# Substitutions in a minibinder against a bacterial prophage protein

The target, a bacterial prophage protein or one domain of it: MTHPETLRPVTVTRDRNGFWTHPHYFAPASDEATQTEFSDWMRQHRLTCATRWMENDAPPHVIAAWEKGIQDVSDWHPSAPEGEGWFMGSIHDTEDGPVCVWLREVK

The starting 64-residue minibinder: VSERDRELGNPRADPFPRIRALARRLGLPNGKEEFRRIRAEPDGRTRRAFARALLAELERRAAQ

Co-folded model of the target and the binder:
Amino acid sequence: MTHPETLRPVTVTRDRNGFWTHPHYFAPASDEATQTEFSDWMRQHRLTCATRWMENDAPPHVIAAWEKGIQDVSDWHPSAPEGEGWFMGSIHDTEDGPVCVWLREVK
Amino acid sequence: VSERDRELGNPRADPFPRIRALARRLGLPNGKEEFRRIRAEPDGRTRRAFARALLAELERRAAQ
């Protein structure tokens, strides 16, 4: 059984547009990372995740501004998942818009 | 609520956020043939390959 280093919570310091990624977040060797590689990375680090999509979780004015092309989500405060132990892994833009990835250690 | 799996991407290297930013900076209209072709492609790897080619072109235009 592998005992990889588990990510630990760190202080979240969002940039001026509201994006942030944990220093040890998933960093594949290739630019062509897949969902399978992300799932493998989580399993190796004994993590699970929950996602919040800005389009479903942000206040209406953040969503409206994004739709007009204003790439600033600093007023979006992603909702934490239910339960204890969740810490923020990343707030970043994707093909489908901004997502917040919450992480939690699998015991 | 998403009805299909969405890819979370690589925040350090995903081409789509940079394409979106450059297109808006350059004033490119939504619905250009290249964007339409990418959106129509069902395979995620193929979409990213098309996106990287488009990104390279947009970066060239922005450098002029």

The target site combines acidic loops (Asp31 and Glu32; Asp93 to Asp96), a largely hydrophobic patch (Phe38, Thr51, Trp53, Val99, Val101) and a loop around Tyr25. All structures and binding outcomes here are computed rather than measured. Each mutant is compared with the reference, the best design so far.

1. Pro11Val + Arg24Gln replaces a loop proline resting on target Tyr25 and His92, and a helix 2 arginine against target Gly69. The takeaway is that predicted binding deteriorates sharply. No reliable pose emerges. Proline may brace the loop, but the substitutions' effects cannot be separated.

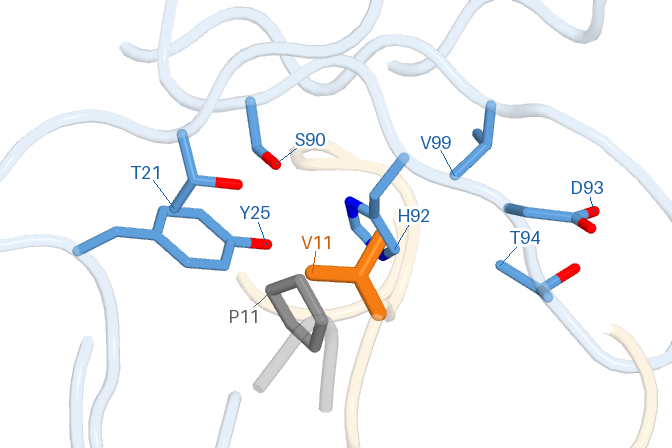
Pro11Val overlaid on the earlier pose, with the old side chain gray, the new one orange, and target residues including Tyr25 and His92 blue. Dashes in these pictures mark polar contacts in a single prediction; some don't hold up in repeat predictions, and the text doesn't count them.

2. Arg47Pro replaces a helix 4 arginine salt-bridged to target Glu95. It makes predicted binding weaker. The binder cannot be placed with confidence, plausibly because proline removes the charge pair and strains the helix.

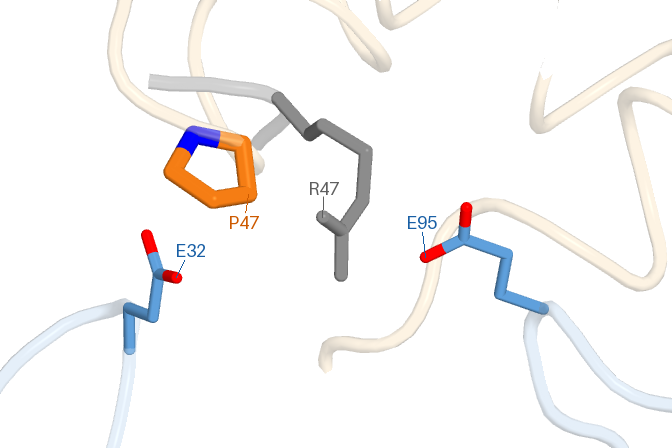
Arg47Pro beside target Glu32 and Glu95.

3. Asp14Asn alters a loop residue with no lasting target contact. If it is made, the binder is expected to bind better, so this mutant becomes the reference. Asn14 hydrogen-bonds to the backbone of target Asp93, and binder Phe16, Pro17 and Arg20 gain contacts. A neutral amide that can donate hydrogen bonds probably suits this acidic loop better than another carboxylate.

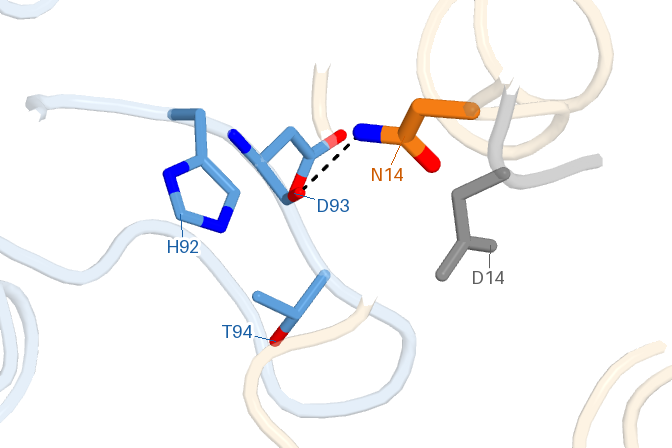
Asp14Asn beside target His92, Asp93 and Thr94.

4. Leu8His replaces a helix 1 leucine that lies against target Phe38, Thr51, Trp53 and Val99, with backbone hydrogen bonds to Gln35 and His92. Here, modelled binding deteriorates greatly. No convincing pose remains, suggesting that the polar ring is a poor match for the hydrophobic patch.

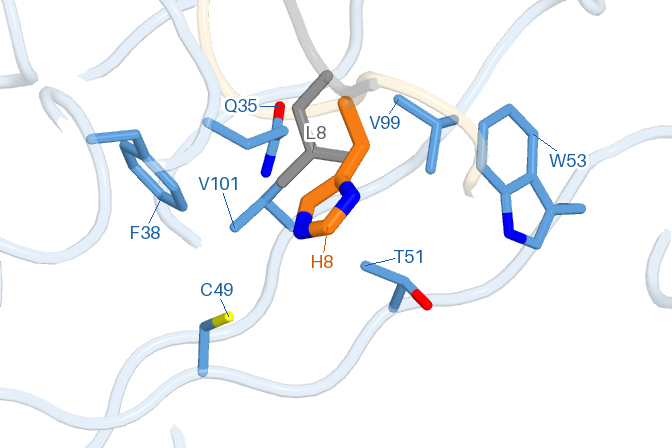
Leu8His beside target Phe38, Thr51, Trp53 and Val99.

5. Arg4Leu replaces a helix 1 arginine salt-bridged to target Glu95 and Asp96. It makes predicted binding much weaker. The pose becomes uncertain, perhaps because leucine cannot tether the helix to those acids.

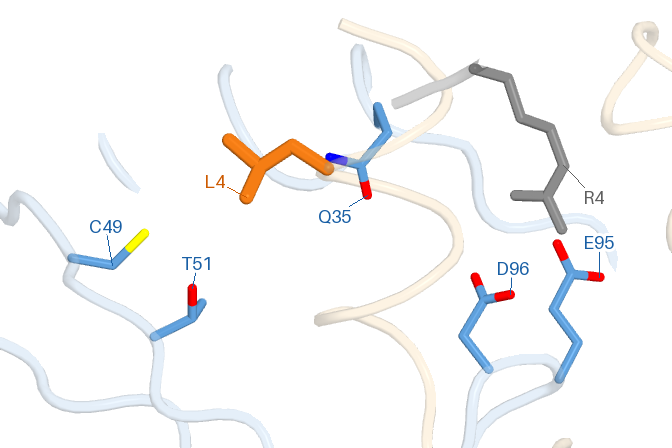
Arg4Leu overlaid on the earlier pose, near target Glu95 and Asp96.

6. Glu7Phe + Arg52Lys changes a helix 1 glutamate touching target Gln35 and close to the like-charged Glu95, and a helix 4 arginine grazing target Glu32. With both made, the binder is predicted to bind better, and both join the reference. Phe7 nestles against target Phe38, Thr51, Val99 and Val101, with a backbone hydrogen bond to His92, while Lys52 forms a salt bridge with target Asp31. Hydrophobic burial, reduced repulsion and the new charge pair could all contribute.

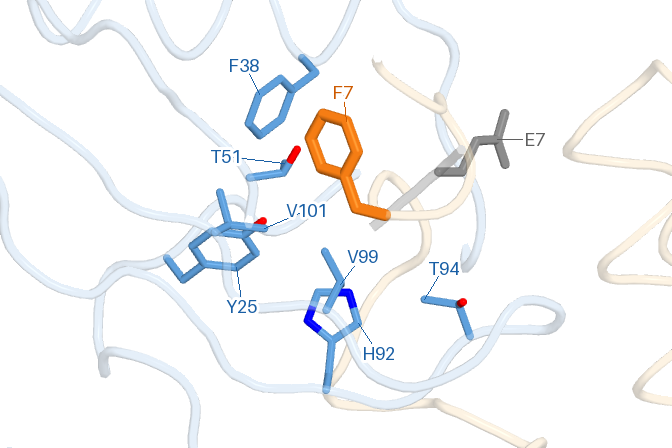
Glu7Phe, with the old binder overlaid on the new pose, near target Phe38, Thr51, Val99 and Val101.

7. Glu3Ser + Arg39His changes a helix 1 glutamate hydrogen-bonded to target Thr51, and a helix 3 arginine touching target Glu95 and salt-bridged to Asp96. The upshot is that computed binding deteriorates. Ser3 has no lasting contact, and His39 bonds to the backbone of target Glu95 but lacks the salt bridge. Either loss could be responsible.

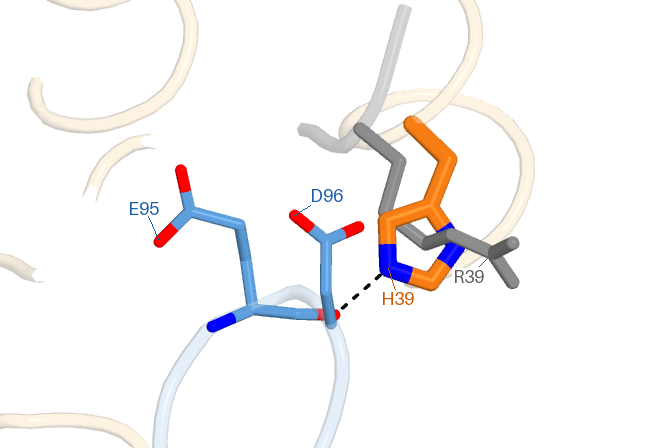
Arg39His beside target Glu95 and Asp96.

8. Lys52Arg restores the original helix 4 residue in place of the lysine paired with target Asp31. It makes predicted binding far weaker. Arg52 pairs with target Glu32 instead, and binder Phe7 leaves target Phe38 and Thr51. This isolates a contribution from Lys52 when Phe7 is present: the charge is unchanged, so side-chain reach and shape probably matter.

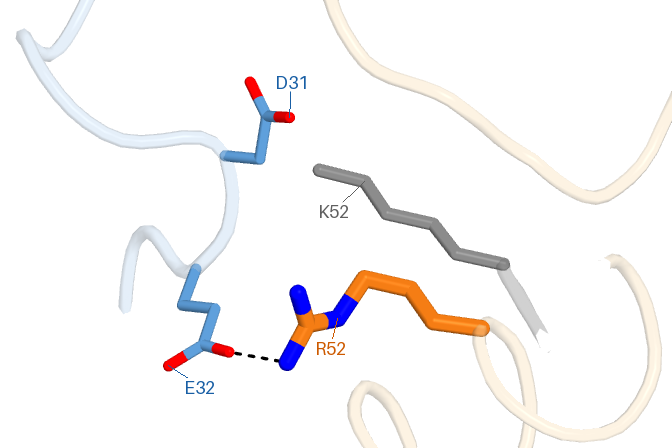
Lys52Arg beside target Asp31 and Glu32.

9. Arg24Leu replaces the helix 2 arginine hydrogen-bonded to the backbone of target Gly69. If it is made, the binder is expected to bind much worse. Leu24 only brushes that glycine, and binder Phe7 again slips off target Phe38 and Thr51. The hydrogen bond, which leucine's side chain cannot make, may steady the wider interface.

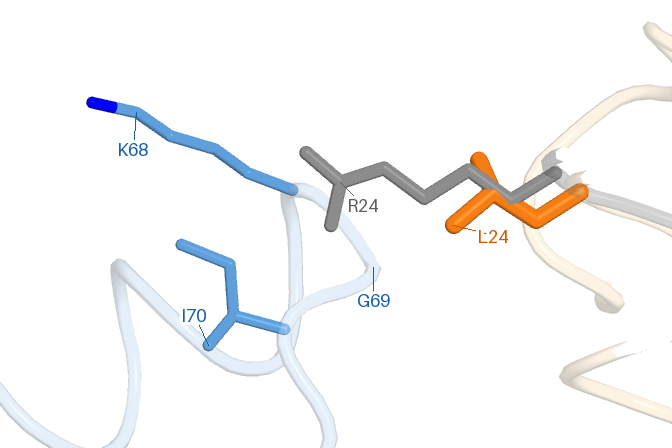
Arg24Leu beside target Lys68, Gly69 and Ile70.

10. Gly9Val adds a side chain at a loop position that skims target Asp31, Glu32 and His92. The takeaway is that predicted binding improves, giving a new reference. Val9 rests on target Thr94, and binder Arg6 gains contact with target Trp53. Valine likely fills spare room and may stiffen the loop.

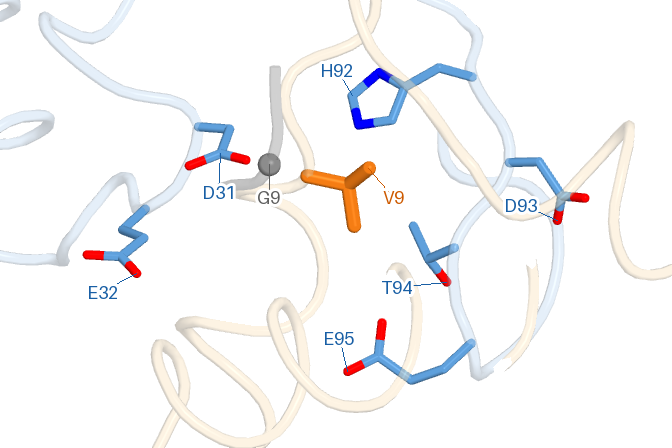
Gly9Val beside target Asp31, Glu32, His92 and Thr94.

11. Arg48Pro replaces a helix 4 arginine that touches target Glu32 and hydrogen-bonds to the Ala33 backbone. It makes modelled binding weaker. Pro48 keeps the first contact but loses the bond, and binder Phe35 and Ile38 leave target Glu95. Proline may also distort the helix.

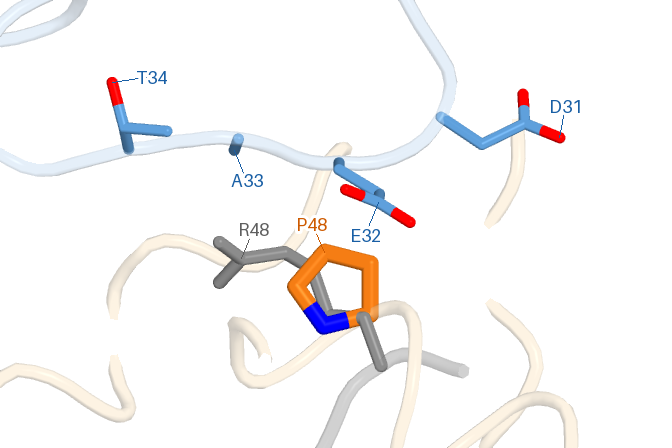
Arg48Pro beside target Glu32 and Ala33.

12. Asn10Ile changes a loop residue lying against target Pro28. With it, the binder is predicted to bind far worse. Ile10 scarcely reaches target Pro28 and His92, the binder shifts, and its Arg6 loses target Trp53 and Asp96. The branched side chain may not fit the loop shape that asparagine allows.

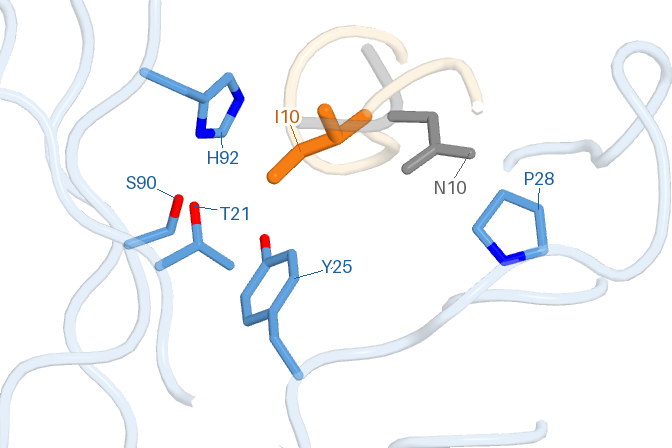
Asn10Ile beside target Tyr25, Pro28 and His92.

13. Leu8Met + Asn14Val changes the helix 1 leucine, now against target Gln35 and Phe38, and the loop asparagine bonded to the backbone of target Asp93. For this pair, computed binding deteriorates steeply. There is no dependable pose. Valine's side chain cannot supply the hydrogen bond, though the more flexible methionine may share the blame.

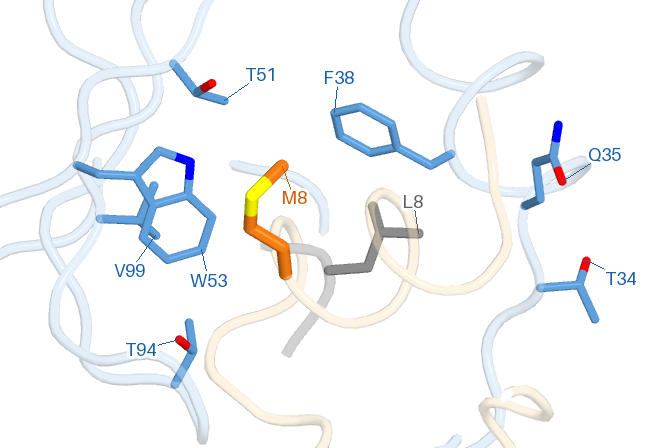
Leu8Met beside target Gln35, Phe38 and Trp53.

14. Val9Ile + Arg12Trp changes the loop valine on target Thr94, and a loop arginine hydrogen-bonded to the target backbone at His22, Pro23, Tyr25 and Phe26. The pair makes predicted binding weaker. Ile9 touches target His92 and Thr94, while Trp12 lies along target Thr21, His22, Pro23 and Ala27, keeping only the Phe26 bond. The added packing probably fails to repay the lost hydrogen bonds, although neither substitution is tested alone.

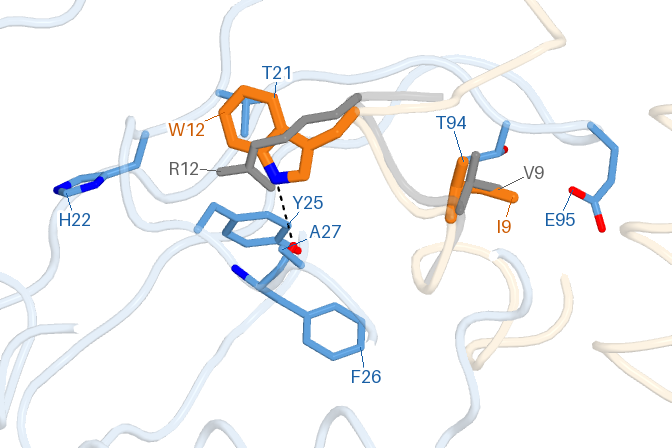
Val9Ile + Arg12Trp beside target His22, Tyr25, Phe26 and Thr94.

15. Arg6Phe replaces a helix 1 arginine that touches target Trp53 and forms salt bridges with Glu95 and Asp96. If it is made, the binder is expected to bind worse. Phe6 enters the hydrophobic patch, while binder Phe7 loses target Thr51, Trp53 and its His92 bond. The rings appear to compete for one surface, and position 6 gives up its salt bridges too.

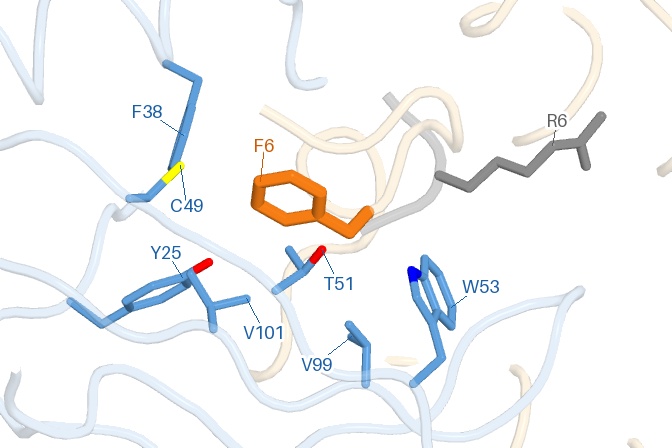
Arg6Phe beside target Phe38, Thr51, Trp53 and Val99.

16. Phe16Gln replaces a helix 2 ring lying across target Asp93, Thr94 and Glu95. The upshot is that predicted binding deteriorates sharply. Gln16 touches the same residues, so its contacts alone do not explain the drop. Binder Arg6, Arg12 and Pro17 lose interactions, suggesting that the ring helps seat the binder.

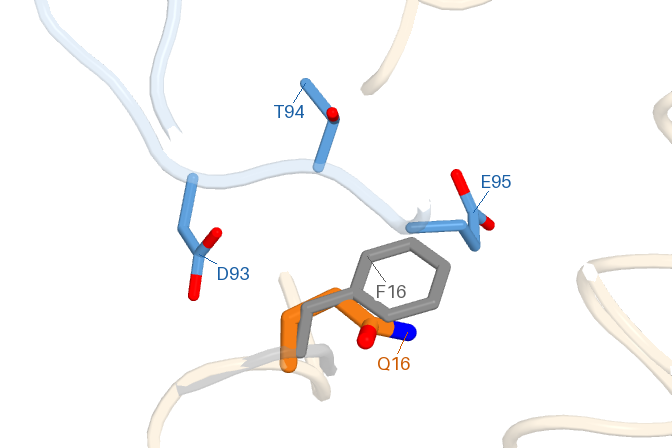
Phe16Gln beside target Asp93, Thr94 and Glu95.

The best design is mutant 10, carrying Glu7Phe + Gly9Val + Asp14Asn + Arg52Lys. It is predicted to bind far better than the start, with a confidently modelled interface.

Its sequence: VSERDRFLVNPRANPFPRIRALARRLGLPNGKEEFRRIRAEPDGRTRRAFAKALLAELERRAAQ

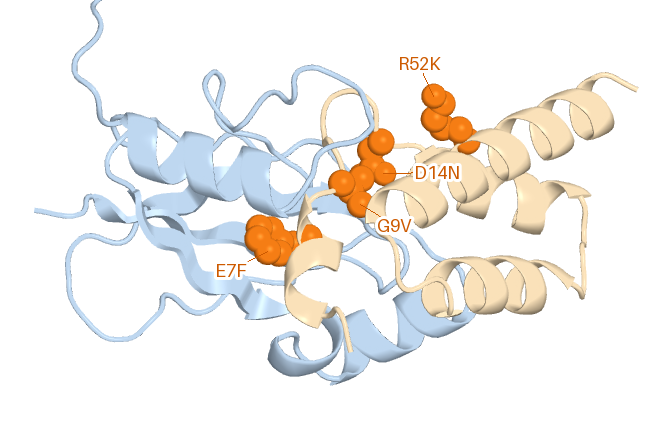
The final complex, with the target pale blue, the binder pale orange and side chains that differ from the start as orange spheres.

The predictions favor a binder with a compact hydrophobic anchor: Phe7 and Leu8 around target Phe38, Val9 on target Thr94, and an aromatic ring at position 16. Around it, they favor positive side chains facing the acidic loops, with arginine at binder positions 4, 6, 47, 48 and probably 39, and specifically lysine at 52. The target's loop backbone suits hydrogen-bond donors, namely binder Asn14, Arg24 and probably Arg12, while Asn10 and perhaps Pro11 seem to preserve the binder's loop shape. The predictions disfavor proline at 47 or 48, histidine at 8, a competing ring at 6, acidic side chains near target Asp93 to Asp96, and trading established polar bonds for hydrophobic bulk.